The target is a sulfurtransferase of the TusA family, from Atopobiaceae.

Target sequence: METLDARGLSCPEPVVMMSRALEKKPDFCRMVVDAPAPRENVTRYAEHQGYQVSMSESDGEWTLDVTKA

Starting nanobody, numbered sequentially along its chain: EVQLLESGGGEVQPGGSLRLSCAASGFTLSDYYMSWYRQAPGKQREWVSTILRGGDTFYAESVKGRFTISRDNAKNTLYLQMSSLRAEDTAVYYCAKDVLPSYDSPRLYTSWGQGTLVTVKP

This is the structural model for those sequences.
Amino acid sequence: METLDARGLSCPEPVVMMSRALEKKPDFCRMVVDAPAPRENVTRYAEHQGYQVSMSESDGEWTLDVTKA
Amino acid sequence: EVQLLESGGGEVQPGGSLRLSCAASGFTLSDYYMSWYRQAPGKQREWVSTILRGGDTFYAESVKGRFTISRDNAKNTLYLQMSSLRAEDTAVYYCAKDVLPSYDSPRLYTSWGQGTLVTVKP
Repeated sequence: METLDARGLSCPEPVVMMSRALEKKPDFCRMVVDAPAPRENVTRYAEHQGYQVSMSESDGEWTLDVTKA
Repeated sequence: EVQLLESGGGEVQPGGSLRLSCAASGFTLSDYYMSWYRQAPGKQREWVSTILRGGDTFYAESVKGRFTISRDNAKNTLYLQMSSLRAEDTAVYYCAKDVLPSYDSPRLYTSWGQGTLVTVKP
């Protein structure tokens, strides 16, 4: 399991990273983002691919836990 | 040799529409993440829209609902349909081929076209 660090990245980079990760059809993937736009775009993409997303927030950062539904 | 040739730019009144085209050569367009960017005079280049290899599309908030990215894989061509154009959309629009060197990289490699000018008259 790897945690993808997308902090400091601008769109479209975080969603591109997630799309590459999900091409491998993992059971679980985690990404850290630091802005609302990547948070929303990555979540929408992962859900469109059939994954569930849960998130936790700490200090202006979000950790997105992406799990097979 | 990778080449990206944008076209379809021009002058338009507010509320008008334009369709931008980007003819790609030297690679198969659907094998890559493809994007549109724009740059207004004196401003930094900003991201407009991306289409992923699987066809999912993403848009900057400033253009969401007004612009549509698409591609025609048989013609190896990327499109940007622009509608409800506003003065702030005036910019040179660039087609970009994005290549992520690894999925943990903080920066995409980008190949750019020469751009096509869109001018929305006030």

All structures and effects on binding described here are computed predictions, not measurements.

## Design 1

What does F58->Q/Y103->M do, given that the binder's F58 lies against target V15, N41, R44 and Y45, while its Y103 touches target L4 and hydrogen-bonds to E2?

Predicted binding is far weaker, so the starting nanobody remains the baseline, the best design so far. No reliable pose emerges. Polar glutamine may be a poor substitute for the phenyl ring, though either swap could be responsible.

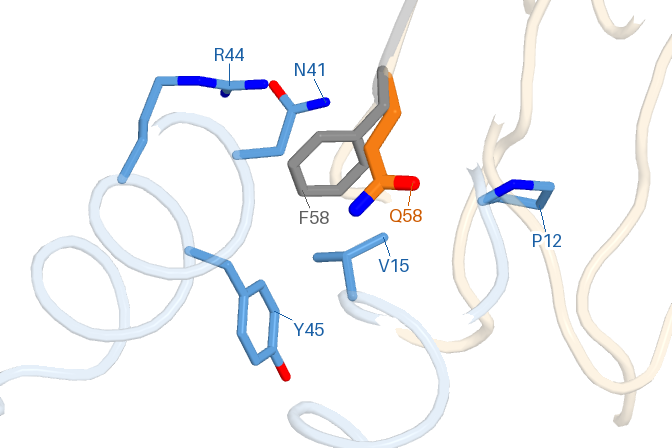
F58->Q overlaid on the earlier pose, with the old side chain gray, the new one orange, and target P12, V15, N41, R44 and Y45 blue. In every panel, a dashed line is a polar contact in that particular model; only those that persist from model to model count as bonds in the text.

## Design 2

The binder's R53 forms a salt bridge with target E23 near the like-charged R20, and its P106 grazes target L9 and E13. How does R53->G/F58->W/P106->I fare?

It ranks far worse and cannot be placed with confidence. Glycine cannot make the salt bridge, and tryptophan may be too large for the site beside target Y45.

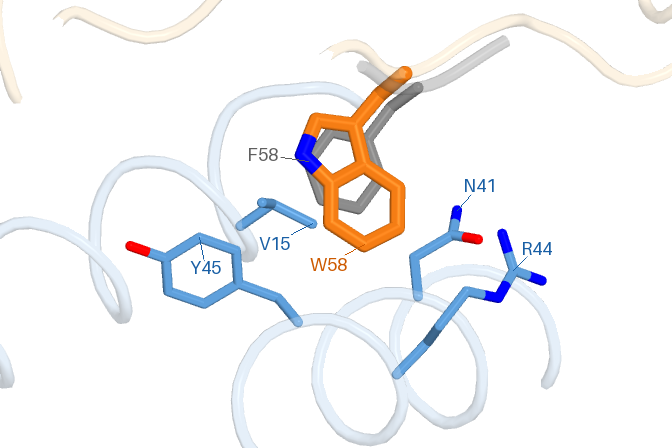
F58->W with target V15, N41, R44 and Y45.

## Design 3

What follows from Y33->S/L52->N, where Y33 in CDR1 rests on target V16 and L52 in CDR2 on target Y45?

The predicted effect is strongly negative, with no dependable pose. Asparagine plausibly suits the target's aromatic ring less well than leucine does, but the swaps are not tested apart.

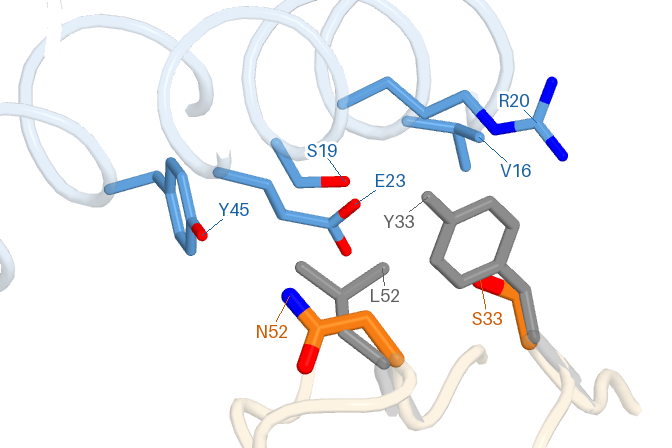
Y33->S/L52->N overlaid on the earlier pose, with target V16, S19, R20, E23 and Y45.

## Design 4

And L52->Q/S102->E, which changes that same leucine and a CDR3 serine with no lasting target contact?

This is expected to be a much weaker binder, and its placement is uncertain. Both designs with a polar amide at 52 fare badly, suggesting that the position needs a nonpolar side chain.

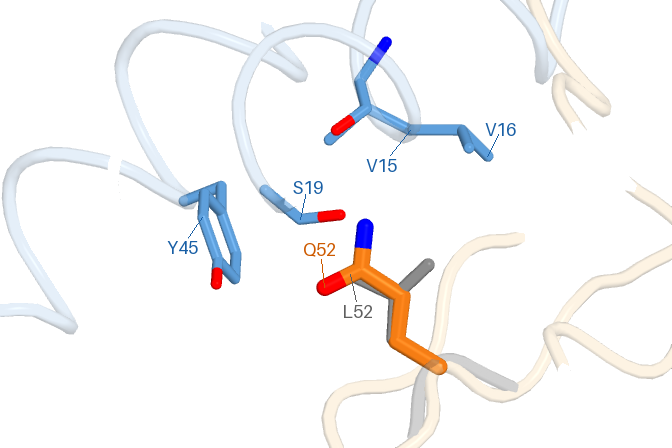
L52->Q overlaid on the earlier pose, with target V15, V16, S19 and Y45.

## Design 5

In CDR3, D98 grazes target P12, Y103 meets target E2 and L4, and P106 brushes target L9 and E13. What comes of D98->L/Y103->V/P106->G?

Predicted binding is much stronger, and this becomes the baseline. V103 lies against target R20 and A21, while L98 and G106 make only glancing contact. The binder's Y33 gains contact with target S19 and a hydrogen bond to E23. Together, the swaps may let the loop settle better along the target helix.

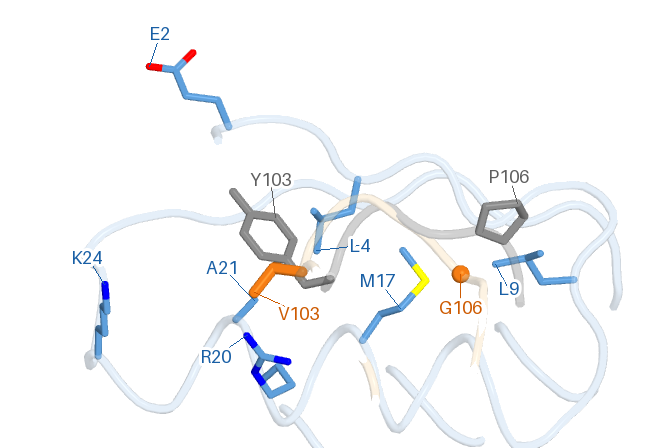
Y103->V/P106->G with target E2, L4, L9, M17, R20, A21 and K24.

## Design 6

How does D104->S/L108->F compare, when D104 only skims target L4 and M17, and L108 leans on target E13?

It ranks worse than the baseline. F108 reaches target P12 as well as E13, but S104 has no stable contact and the binder's L100 loses target M17. The bulkier ring may disturb neighboring packing.

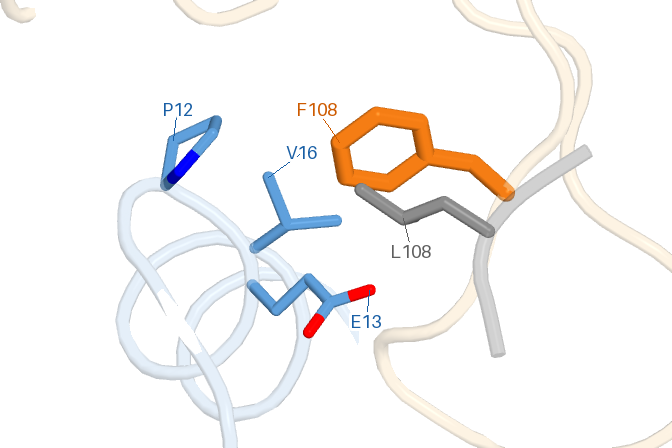
L108->F with target P12, E13 and V16.

## Design 7

What about S105->R/L108->Y, replacing a serine that brushes target M17 and the leucine on target E13?

The pair is predicted to impair binding. Y108 keeps E13, and R105 finds no steady partner. The binder's L100 loses target M17 and its backbone hydrogen bond to R20, while V103 loses target A21. Again, a ring at 108 may displace the loop.

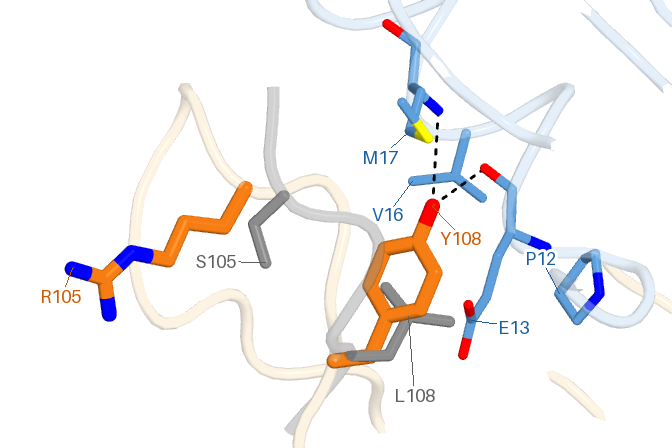
S105->R/L108->Y with target P12, E13, V16 and M17.

## Design 8

In CDR2, R53 pairs with target E23, the T57 backbone hydrogen-bonds to target R44, and F58 fills the site by target V15 and Y45. What does R53->S/T57->I/F58->L do?

Predicted binding is far weaker, and no trustworthy pose results. Every design replacing F58 has this outcome, which points to a close fit for phenylalanine, although other swaps always come along.

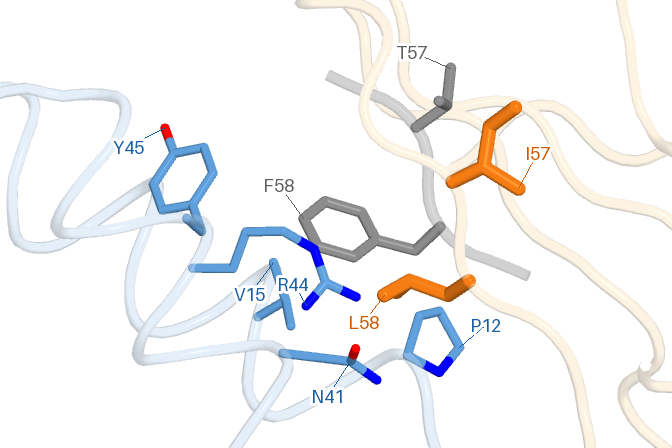
T57->I/F58->L with target P12, V15, N41, R44 and Y45.

## Design 9

What happens with D104->Y/Y109->R, where D104 lightly touches target L4 and M17 and Y109 has no regular contact?

The predicted effect is positive, and both swaps join the baseline. Y104 rests on target E2 and L4, while R109 has no steady partner. The binder's L108 gains target P12, and V103 loses target A21. Removing a negative charge near E2 may help, but neither swap can be credited alone.

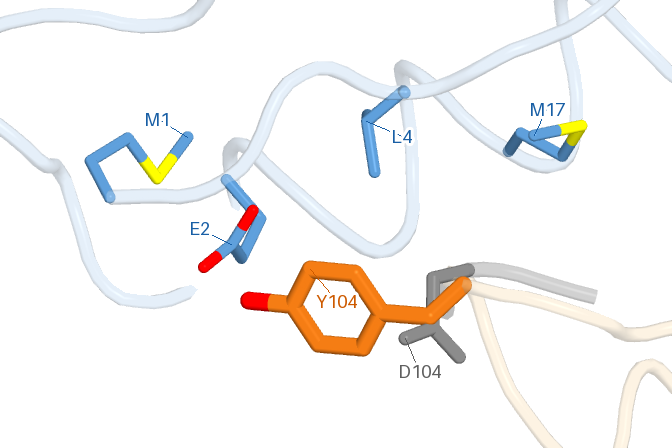
D104->Y with target M1, E2, L4 and M17.

## Design 10

The binder's T57 holds target R44 through its backbone, and P101 just reaches target R20. How does T57->L/P101->N rank?

It ranks worse. L57 keeps the backbone bond, N101 makes no lasting contact, and the binder's Y33 loses its hydrogen bond to target E23. Proline may help shape CDR3, though the contacts do not settle the cause.

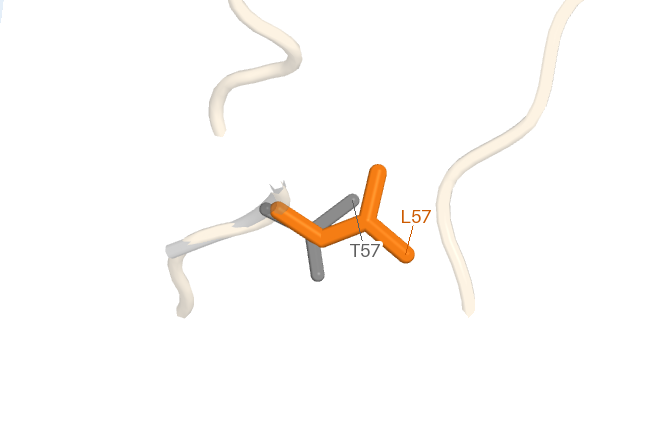
T57->L, with no target residue near enough to draw.

## Design 11

What does S35->G/L100->F bring, given that S35 grazes target P12, while L100 covers target V16, M17 and R20 and bonds to R20 through its backbone?

A much weaker binder is expected. F100 touches the same residues without the hydrogen bond, G35 has no stable contact, and the binder's V103 loses target L4 and R20. The ring may push CDR3 outward, or glycine may loosen the fold.

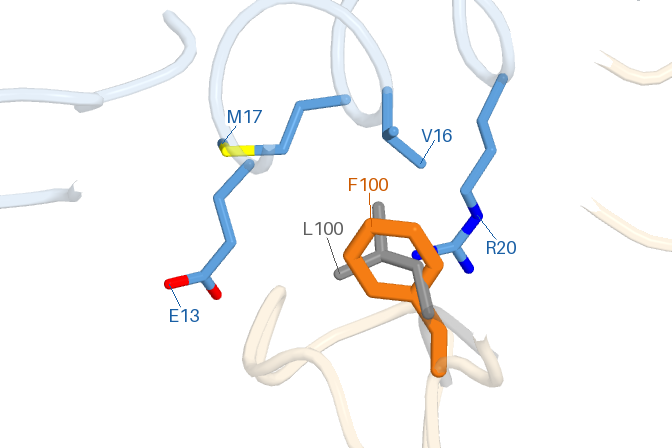
L100->F with target E13, V16, M17 and R20.

## Design 12

The binder's V103 now touches target L4 and R20, Y104 touches target E2 and L4, and G106 skims target E13. What if V103->Y/Y104->D/G106->P restores the starting residues?

The predicted effect is strongly negative. None of the three holds a steady contact, and L100 loses target M17, although the binder's P101 gains a backbone hydrogen bond to target R20. Since L98 and R109 remain, the earlier gains probably depend on the reverted stretch.

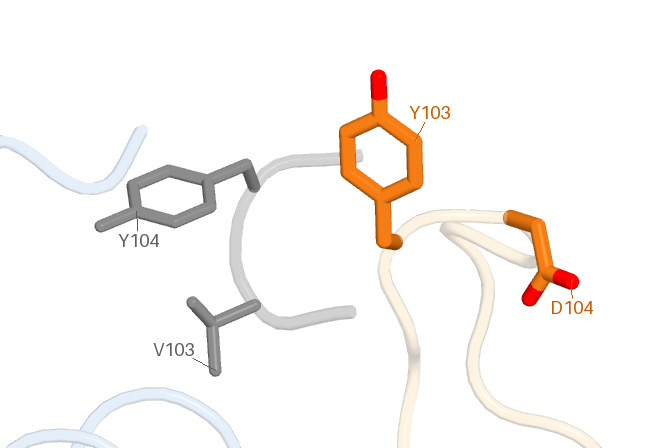
V103->Y/Y104->D, with the old binder overlaid on the new pose and no target residue near enough to draw.

## Design 13

The binder's Y33 lies on target V16, S19 and R20 and hydrogen-bonds to S19 and E23. L29 has no steady contact, and Y104 meets target E2 and L4. What results from L29->I/Y33->F/Y104->S?

Predicted binding is about the same, so the baseline stays. F33 keeps the packing without the hydrogen bonds, I29 remains unengaged, S104 grazes L4, and V103 regains target A21. Both the hydroxyl at 33 and the ring at 104 appear dispensable.

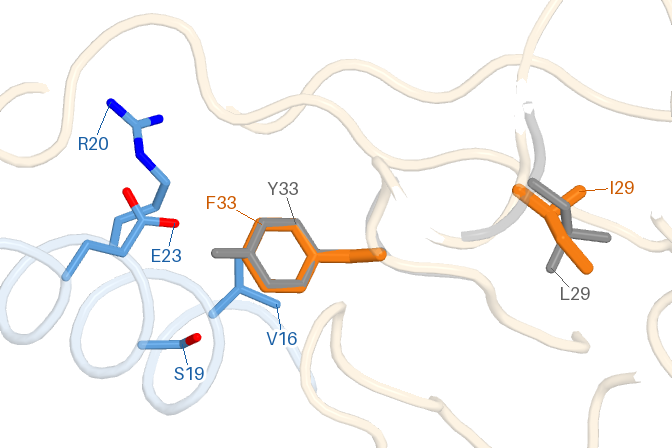
L29->I/Y33->F with target V16, S19, R20 and E23.

## Design 14

The binder's T50 sits on target P12, D56 touches target Y45 and hydrogen-bonds to H48, and L108 meets target P12, E13 and V16. How does T50->L/D56->W/L108->F fare?

It is predicted to impair binding greatly. L50 adds target V16 and L52 adds target S19. W56 lies on Y45 and H48 without the hydrogen bond, and F108 loses P12. Crowding or the missing bond may outweigh the added contacts.

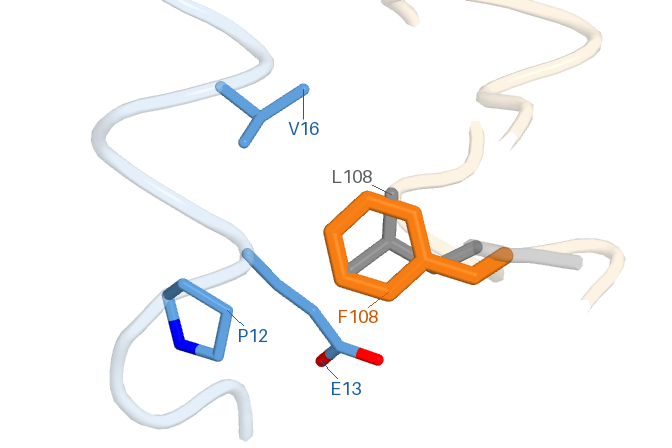
L108->F with target P12, E13 and V16.

## Design 15

What about Y33->P/T110->V, replacing the tyrosine that meets target V16, S19, R20 and E23, and a threonine with no regular contact?

Predicted binding is stronger, making this the baseline. P33 touches only V16, and V110 has no steady partner. The binder's L52 gains target V16, and R53 is no longer close to target R20. Snugger nonpolar packing and less charge repulsion may contribute, though the swaps are not separated.

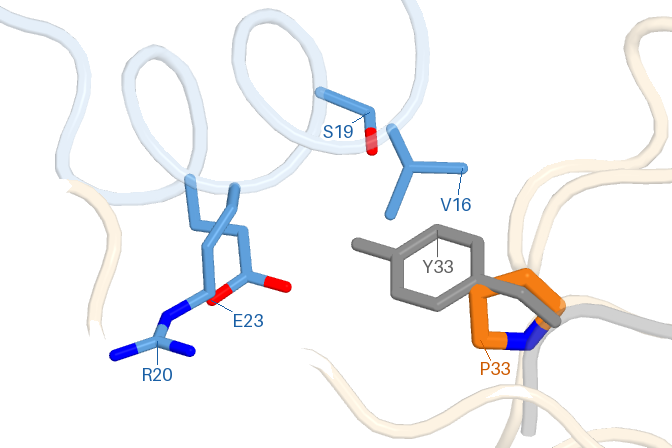
Y33->P with target V16, S19, R20 and E23.

## Design 16

What does V99->T/Y104->S do, when V99 has no lasting contact and Y104 rests on target L4?

It ranks about the same and is not carried forward. Neither new residue steadily touches the target, and L52 loses target V16. The ring at 104 again seems to matter little.

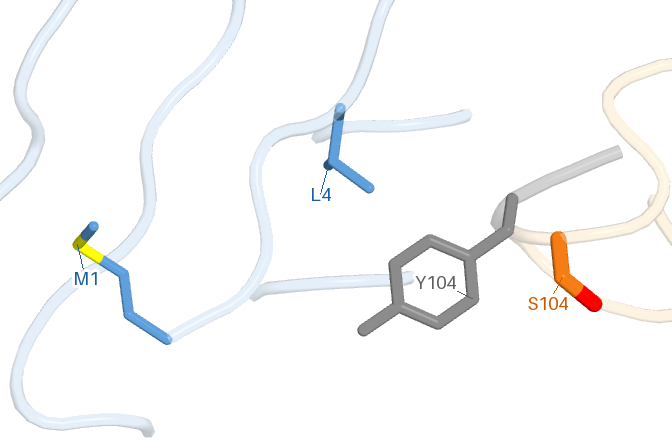
Y104->S with target M1 and L4.

## Which design ranks best, and what does the target favor?

Design 15 ranks best, far better than the start, and carries Y33->P/D98->L/Y103->V/D104->Y/P106->G/Y109->R/T110->V. Its interface is predicted with confidence.

Final sequence: EVQLLESGGGEVQPGGSLRLSCAASGFTLSDYPMSWYRQAPGKQREWVSTILRGGDTFYAESVKGRFTISRDNAKNTLYLQMSSLRAEDTAVYYCAKLVLPSVYSGRLRVSWGQGTLVTVKP

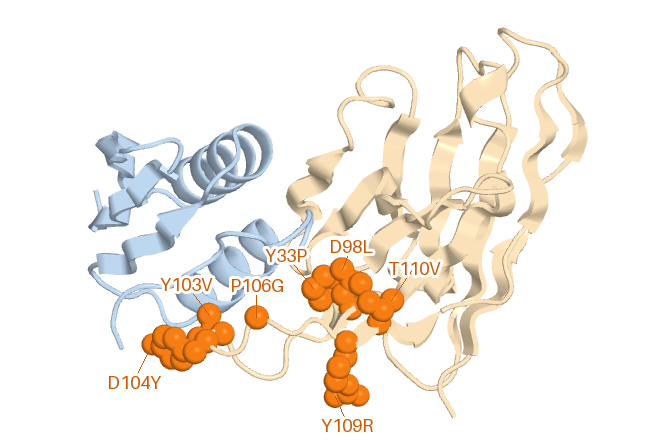
The final complex, with the target pale blue, the binder pale orange and side chains that differ from the start as orange spheres.

The predictions favor closely fitted nonpolar side chains against the target's helices. On the binder, that means phenylalanine at 58 against target V15, N41, R44 and Y45, leucine at 52 against V16 and Y45, and leucine at 100 against V16, M17 and R20. Binder W47 and T50 cover target P12, P33 meets target V16, and L108 leans on target E13.

Around this core, the favored design keeps polar links from binder R53 to target E23 and from D56 to H48. The backbones of binder T57, L100 and R107 hydrogen-bond to target R44, R20 and E13, respectively. In CDR3, the predictions prefer a compact valine at 103 together with glycine at 106, and accept either tyrosine or serine at 104.

They disfavor replacing F58, putting polar amides at 52, and putting aromatic rings at 100 or 108. Because every design combines swaps, these preferences are inferences, best supported where several designs agree.